Side-chain replacements in a nanobody against YhbS

The target is the predicted N-acetyltransferase YhbS from Streptococcus: MIRKIRLSDATELHKLNRDCLGYDVPLSLTQNQLEKLMADPHHHFLVAEVDGRVIGYLHAQLYETLYFEPLWNLMALAVSADFQRQGIASDLMVACEALARQAKVAGIRVNSGISRGGAHAFYQKMGYEIRPDQKRFLKRFNDGDDRV

The starting nanobody, numbered sequentially along its chain, is: EVQLVESGGGLVQAGGSLRLFCAASGFTLDGALIAWLRQAPGKRREWVAYIYGPIIKDYADSVRDRFTISRDNAKNTVSLQMNSLKPEDTAIYFCAANENVNLDKSEDPDSYEHWGQGTQVTVSS

Folding the sequences together gives this model.
């Protein structure tokens, strides 16, 4: 079944992020971010549960500019390898699209890594259109916490 | 005019089963958040389960794995299958709905705008 997220899901979501999306971060980071974002009306989460086990999730965020109508940005879509090809990712996307329509946003956008051919085919099958490529740039601010 | 009418309540022995129905008129269930809530004597109303759209649903921990919420769009009804009933499940069961969906408030009884009259469920030991 697809349901709303609970704070108690953080441990399983942390495992999904590590195992499915390649993010190996402290569990405390996931817990703190989940607690913060669950209170934020601009963030939306759905959880897939089978036999009481959390086996997938979706995270979307409100995306606004000064030059097009609001969208939701798909931040994450992860399904456990043990449950892939059972329609779980499609179910999460269908549920997300239903909520986005209720929120009256103009659509959903997603960025997917250029080497993610399987994910690209999935989004096209779901009716998403390919858009021009973009470069991603990052500058980190590595301030230490050694001030006294 | 939006109306919700519950049915299927009654007296049942512990370990038994009941199926509740909520018939909706004046709107379609397809776009609404529908919930079951219950109120035991002397207690606050509490959320039991909700369903939204084709596949979004959840259950309170106290009823998880014993109760199943489902929707029949052709009959414009929502049902609650209640198995392995316990004396503590004794309550008035209400069907409630919101046409303006907010899942973050789905477990808050005070968030629902439309209510049925309720149906009594009594579980004897």
């Amino acid at each position: 079944m697809i349901r709303k997220i609970r704070l108690s899901d953080a441990t399983e979501l942390h495992k999904l992020n590590r195992d499915c999306l390649g993010y190996d971060v402290p569990l405390s980071l996931t817990q703190n971010q989940l607690e913060k974002l669950m209170a934020d009306p601009h963030h939306h989460f759905l959880v897939a549960e089978v036999d009481g086990r959390v086996i997938g999730y979706l995270h979307a965020q409100l995306y606004e500019t000064l030059y097009f109508e609001p969208l939701w940005n798909l931040m994450a879509l992860a399904v456990s390898a043990d449950f892939q090809r059972q329609g779980i990712a499609s179910d999460l996307m269908v549920a997300c699209e239903a909520l986005a329509r209720q929120a009256k946003v103009a659509g959903i956008r997603v960025n997917s890594g250029i080497s993610r051919g399987g994910a690209h085919a999935f989004y096209q099958k779901m009716g998403y259109e390919i858009r021009p490529d973009q470069k991603r740039f990052l500058k980190r601010f590595n301030d230490g916490d050694d001030r006294v | 005019e939006v109306q919700l009418v519950e049915s299927g309540g009654g007296l049942v022995q512990a370990g038994g089963s009941l199926r509740l129905f909520c018939a909706a008129s004046g709107f379609t269930l397809d776009g609404a958040l529908i919930a079951w809530l219950r109120q035991a004597p002397g207690k606050r109303r509490e959320w039991v389960a909700y369903i939204y759209g084709p596949i979004i649903k959840d259950y309170a921990d106290s009823v998880r794995d014993r109760f199943t919420i489902s929707r029949d769009n052709a009959k414009n009804t929502v049902s609650l299958q209640m198995n392995s009933l316990k004396p503590e499940d004794t309550a008035i069961y209400f069907c409630a709905a919101n046409e303006n969906v907010n899942l973050d408030k789905s477990e808050d009884p005070d968030s629902y705008e439309h209510w049925g009259q309720g149906t009594q469920v009594t579980v004897s030991s």

Every structure and every judgment of binding here comes from computation, not from measurement.

The first variant, p.Ile34Met, is predicted to be neutral. Neither isoleucine nor methionine at this CDR1 position keeps a steady contact with the target, which probably explains the indifference. The starting design remains the incumbent.

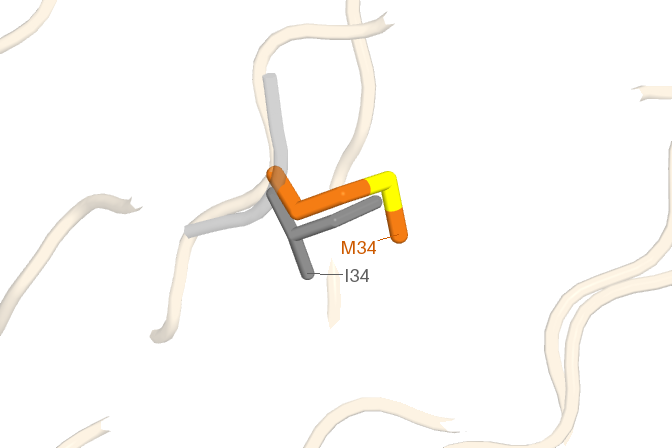
The site of p.Ile34Met, with the old side chain gray and the new one orange; target residues, blue in other close-ups, are too distant to appear. These views use one predicted model apiece and draw its polar contacts as dashes; only those that persist from model to model count as bonds in the text.

With p.Tyr52Phe/p.Glu107Asp, predicted affinity increases, and the variant becomes the incumbent. In CDR2, Phe52 gives up tyrosine's hydrogen bond to the backbone of target Ala98, but still lies against Ala98 and Leu99 and now meets Gln102 on the same helix. In CDR3, the shorter Asp107 loses packing against target Lys4 but retains the salt bridge. Binder Ile56 also reaches target Leu46, while binder Leu103 and Asp104 engage Lys4. The loops may settle more closely, though neither replacement can be credited alone.

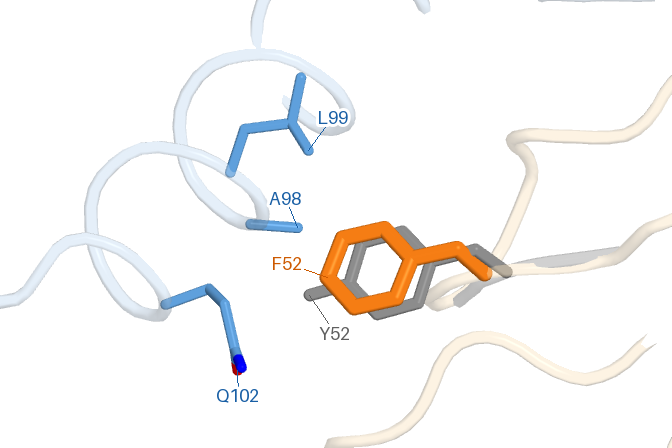
The replacement p.Tyr52Phe beside target Ala98, Leu99 and Gln102.

The variant p.Lys57Thr/p.Asp107Arg scores far below the incumbent and cannot be placed reliably on the target. Binder Lys57 in CDR2 pairs its backbone with that of target Ile2, a bond threonine could in principle keep. The likelier culprit is Arg107, which puts a positive charge where an acid has been pairing with target Lys4.

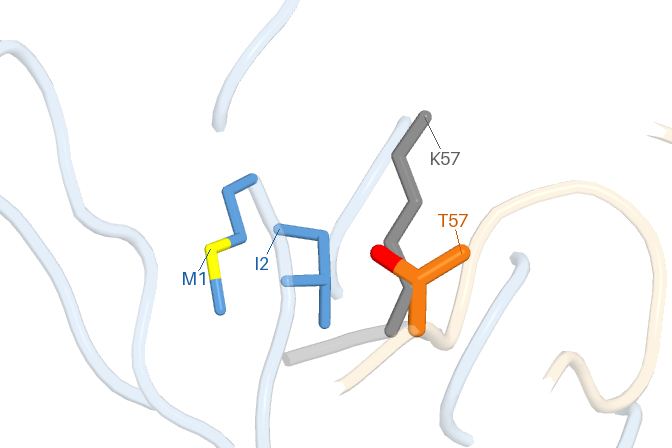
The replacement p.Lys57Thr with target Met1 and Ile2.

The pair p.Gly31Thr/p.Val101Leu is predicted to be strongly deleterious. In the incumbent, Gly31 of CDR1 grazes target Gln102 and Val101 of CDR3 rests against it. Enlarging both may crowd that part of the helix, but no dependable model of the complex emerges to confirm this.

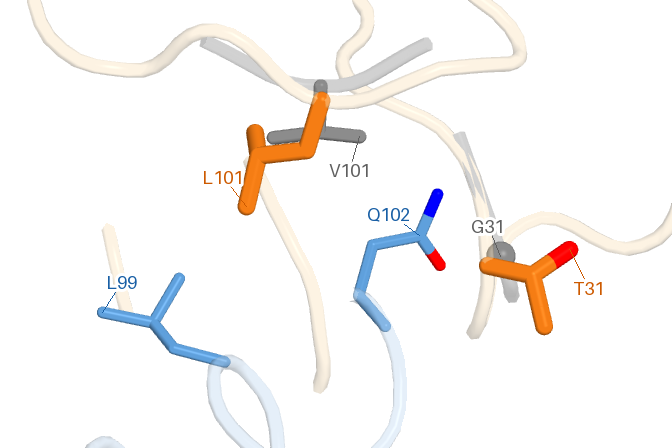
The replacements p.Gly31Thr/p.Val101Leu near target Leu99 and Gln102.

For p.Phe52Leu/p.Asp104Asn, predicted affinity is about unchanged, so the incumbent stays. Leu52 keeps contact with target Leu99 but not Ala98 or Gln102. In CDR3, the hydrogen bond from the backbone of Asp104 to target Lys4 gives way to one from Asn104 to the backbone of target Met38. Framework Arg64 also loses its salt bridge to target Glu49. The new bond may offset these losses.

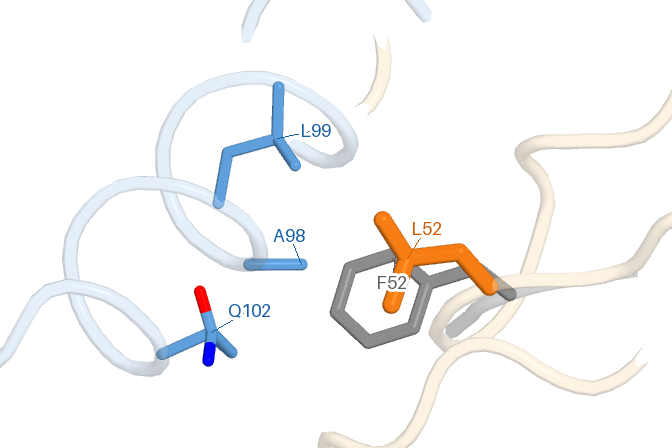
The replacement p.Phe52Leu alongside target Ala98, Leu99 and Gln102.

Introducing p.Tyr50Arg/p.Leu103Asp is expected to hurt greatly, and leaves the bound arrangement uncertain. Tyr50 in CDR2 normally hydrogen-bonds to the backbone of target Lys4, while Leu103 in CDR3 lies against target Lys4 and Leu99. Arginine near a lysine and a carboxylate against a leucine are both plausible liabilities.

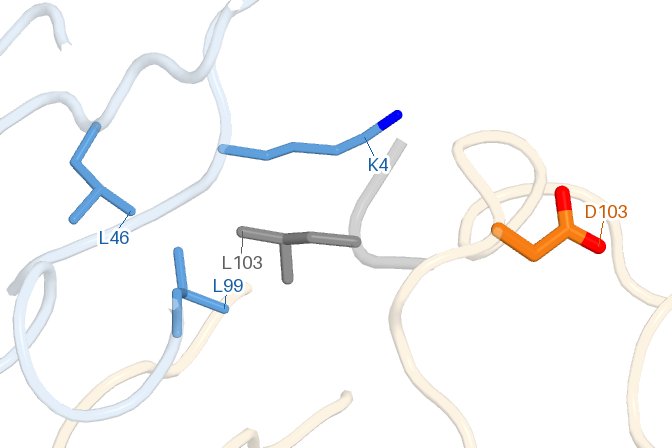
The replacement p.Leu103Asp, overlaid on the incumbent's pose, with target Lys4, Leu46 and Leu99.

With p.Ile55Asp/p.Glu99Tyr, predicted affinity decreases. Ile55 in CDR2 fits against target Ile2, Asp91 and Ala95, whereas aspartate only brushes Ile2, probably because it offers little nonpolar surface and is repelled by Asp91. In CDR3, the backbone of Glu99 hydrogen-bonds to target Gln102, which Tyr99 scarcely reaches. Either loss could account for the decline.

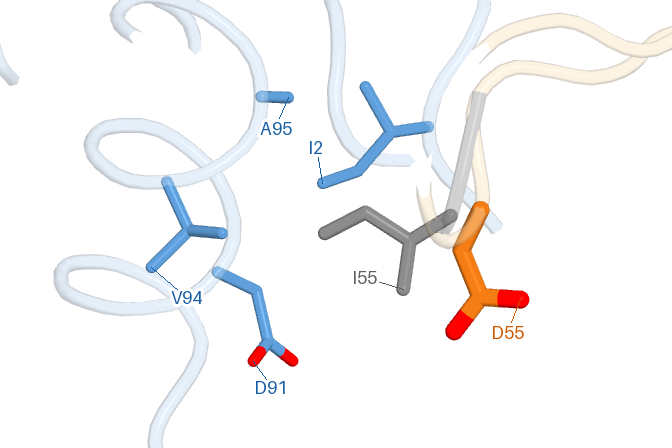
The replacement p.Ile55Asp among target Ile2, Asp91, Val94 and Ala95.

The variant p.Tyr50His/p.Lys57Arg scores below the incumbent. His50 loses tyrosine's hydrogen bond to the backbone of target Lys4 and finds no stable partner, and binder Ile56 parts from target Leu46. Arg57 preserves the backbone pairing with target Ile2, so suspicion falls mainly on the shorter reach of histidine.

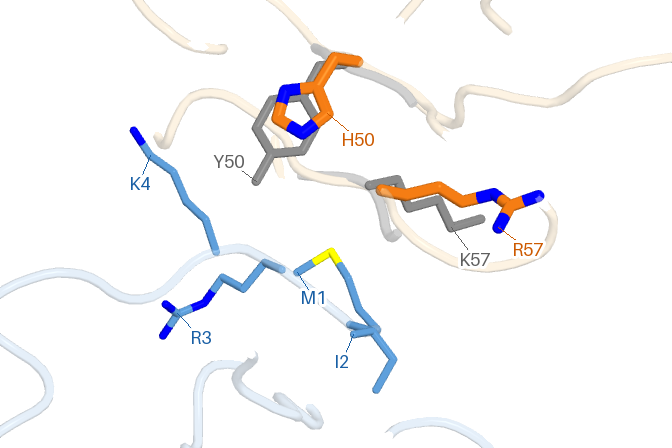
The replacements p.Tyr50His/p.Lys57Arg with target Met1, Ile2, Arg3 and Lys4.

The replacement p.Asp104Leu is predicted to be beneficial and is carried forward. The hydrogen bond to target Lys4 survives, since it uses the binder's backbone, and the leucine side chain now settles against target Met38. Binder Ile55 gains contact with target Val94, although binder Arg64 loses its bridge to target Glu49. The gain belongs to this one replacement, most likely because leucine suits a nonpolar methionine better than aspartate does.

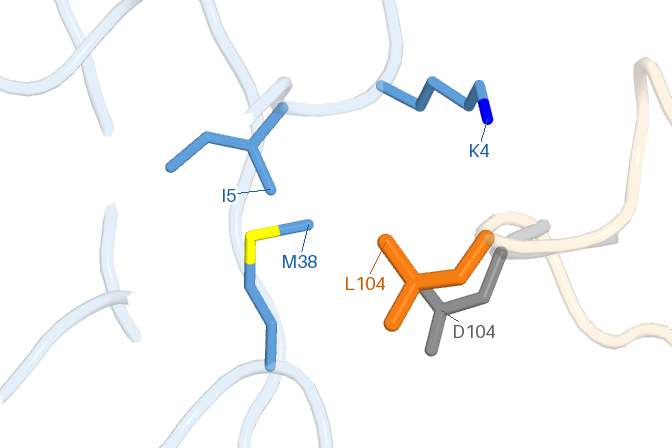
The replacement p.Asp104Leu beside target Lys4, Ile5 and Met38.

The combination p.Lys57Val/p.Asn100Gln is expected to hurt. Val57 maintains the backbone bond to target Ile2 and adds contact with target Met1, while CDR3 position 100 only skims target Gln102 with either amide. These contacts do not explain the result.

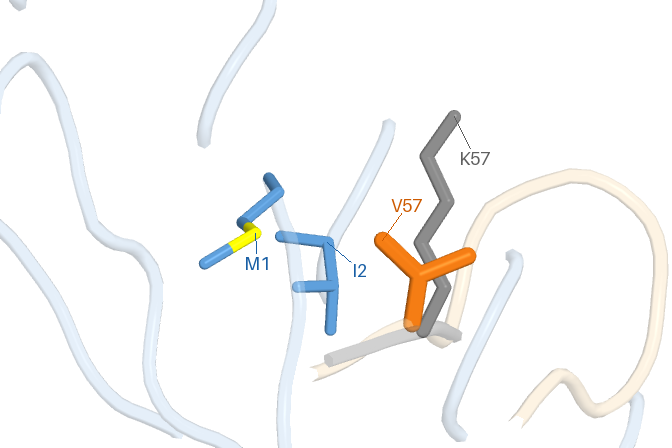
The replacement p.Lys57Val next to target Met1 and Ile2.

For p.Pro54Gln/p.Val101Thr, predicted affinity decreases. Gln54 in CDR2 lacks proline's faint contact with target Val94 and Ala98, and its neighbor Ile55 loses Val94 too. Thr101 hydrogen-bonds to target Gln102 where valine offered a nonpolar surface. Proline may help hold the loop in shape, or the new bond may not repay the cost of removing water from a hydroxyl.

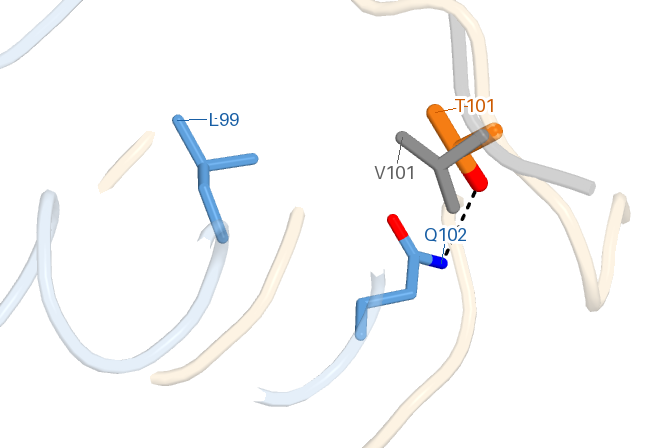
The replacement p.Val101Thr with target Leu99 and Gln102.

The variant p.Lys57Met/p.Asp107Arg is predicted to be severely deleterious, and yields no trustworthy complex. Methionine could in principle keep the backbone bond to target Ile2, but arginine cannot reproduce the salt bridge from binder Asp107 to target Lys4. Arg107 has now accompanied a large loss with different partners at position 57, which points to charge reversal without isolating it.

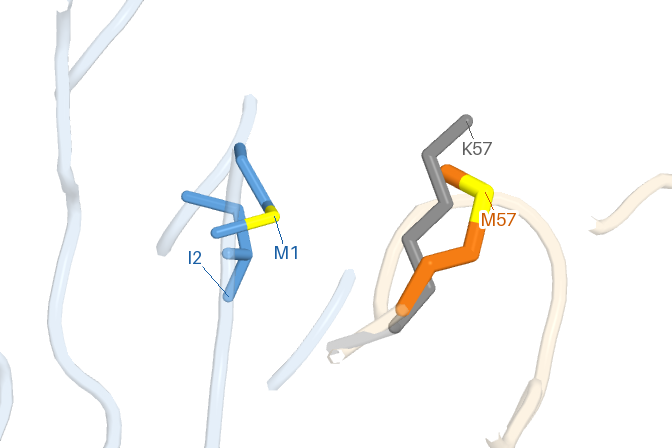
The replacement p.Lys57Met, overlaid on the incumbent's pose, with target Met1 and Ile2.

With p.Ser106Tyr, predicted affinity decreases sharply. Ser106 in CDR3 makes only glancing contact with target Lys4, yet tyrosine leaves the nanobody without a convincing placement. The ring may be too large for the site or may distort the loop that carries Asp107.

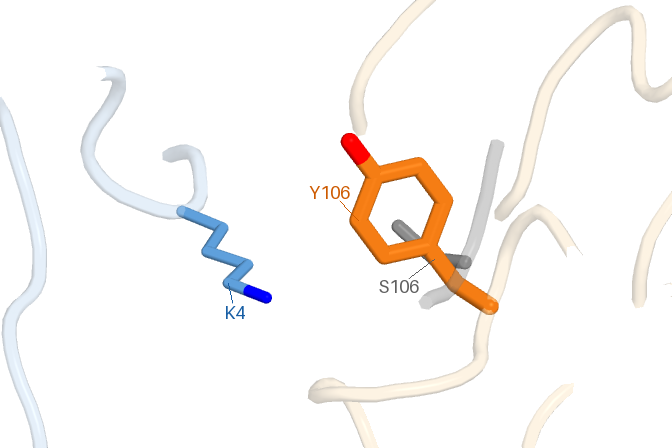
The replacement p.Ser106Tyr near target Lys4.

The pair p.Tyr50Ser/p.Phe52Ser scores far below the incumbent. Ser50 loses both the hydrogen bond and the packing that tyrosine makes with target Lys4. Ser52 hardly reaches target Leu99 and Gln102, where phenylalanine covers these and Ala98. Binder Ile55 and Asp58 lose their hold on target Val94 and Arg3, respectively. Binder Arg64 regains its bridge to target Glu49, and binder Asp58 no longer sits near that acid, but better charge pairing apparently cannot compensate for the missing rings.

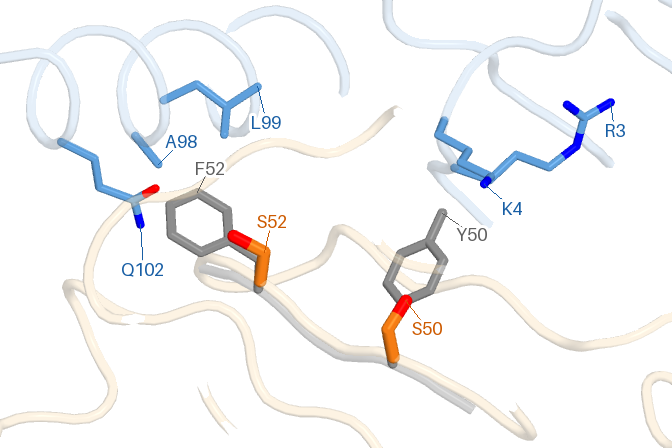
The replacements p.Tyr50Ser/p.Phe52Ser with target Arg3, Lys4, Ala98, Leu99 and Gln102.

The combination p.Ile55Leu/p.Lys57Arg is expected to help, and becomes the incumbent. Arg57 retains the backbone bond to target Ile2 and adds contact with target Met1. Leu55 stays against target Asp91 and Val94 but leaves Ile2 and Ala95, and binder Leu103 withdraws from target Leu99. These contacts do not readily explain the gain, especially as Arg57 also appeared in a variant that scored lower.

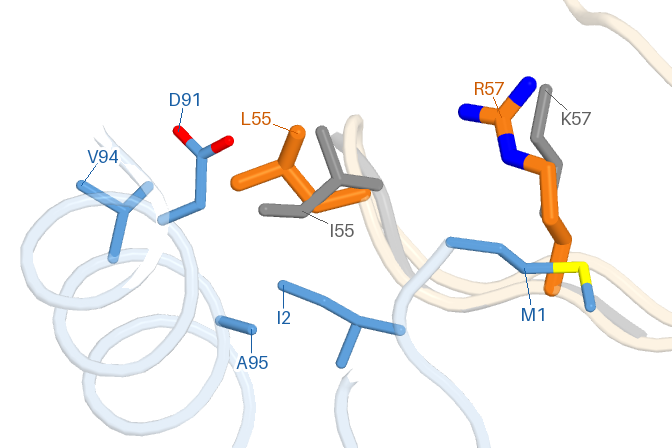
The replacements p.Ile55Leu/p.Lys57Arg with target Met1, Ile2, Asp91, Val94 and Ala95.

The variant p.Phe52Leu/p.Arg57Lys is predicted to be deleterious. Lys57 keeps arginine's contacts with target Met1 and Ile2, whereas Leu52 loses target Ala98 and merely grazes Leu99 and Gln102. The hydrogen bond to Gln102 passes from the backbone of binder Glu99 to that of Gly31. Loss of the ring is a plausible cause, but Leu52 was tolerated alongside Asn104, so its cost may depend on context, or the return to lysine may contribute.

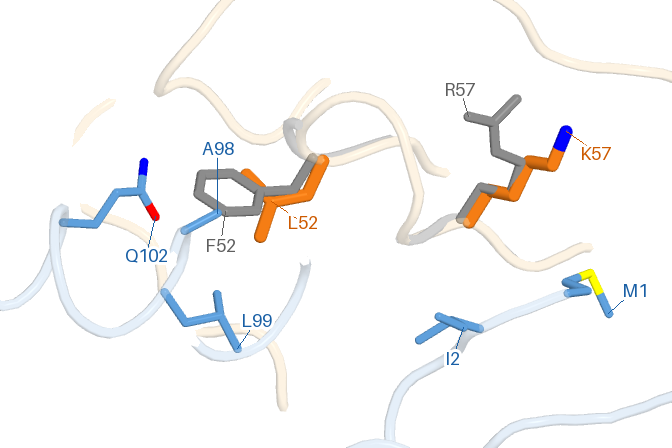
The replacements p.Phe52Leu/p.Arg57Lys with target Met1, Ile2, Ala98, Leu99 and Gln102.

The best design overall carries p.Tyr52Phe/p.Ile55Leu/p.Lys57Arg/p.Asp104Leu/p.Glu107Asp. It scores far above the starting nanobody, and its interface is modelled with confidence.

Its sequence is: EVQLVESGGGLVQAGGSLRLFCAASGFTLDGALIAWLRQAPGKRREWVAYIFGPLIRDYADSVRDRFTISRDNAKNTVSLQMNSLKPEDTAIYFCAANENVNLLKSDDPDSYEHWGQGTQVTVSS

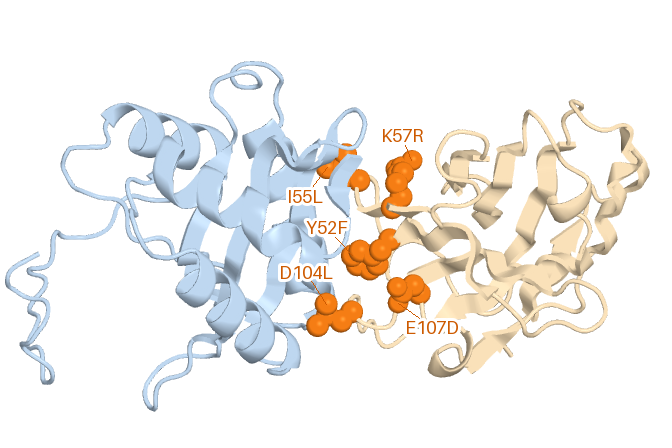
The whole final complex, with the target pale blue, the binder pale orange and side chains that differ from the start as orange spheres.

The predictions favor a binder whose CDR2 and CDR3 span the target's N-terminal segment and the helix bearing Asp91 to Gln102. In CDR2, they favor Tyr50 for its reach to the backbone of target Lys4, Phe52 against the helix, and aliphatic side chains at 55 and 56. Position 57 pairs with target Ile2 through its backbone, with arginine preferred in the company of Leu55, while binder Asp58 forms a salt bridge with target Arg6. In CDR3, they favor a compact Val101 beside target Gln102, leucines at 103 and 104 against target Lys4 and Met38, and an acid at 107 facing Lys4.

The clearest things to avoid, on these predictions, are a bulky ring at binder position 106 and a positive charge at 107. Paired replacements also argue, with less certainty about which member is responsible, against acids at 55 or 103, replacing Tyr50, shrinking both aromatic residues, and enlarging 31 and 101 together.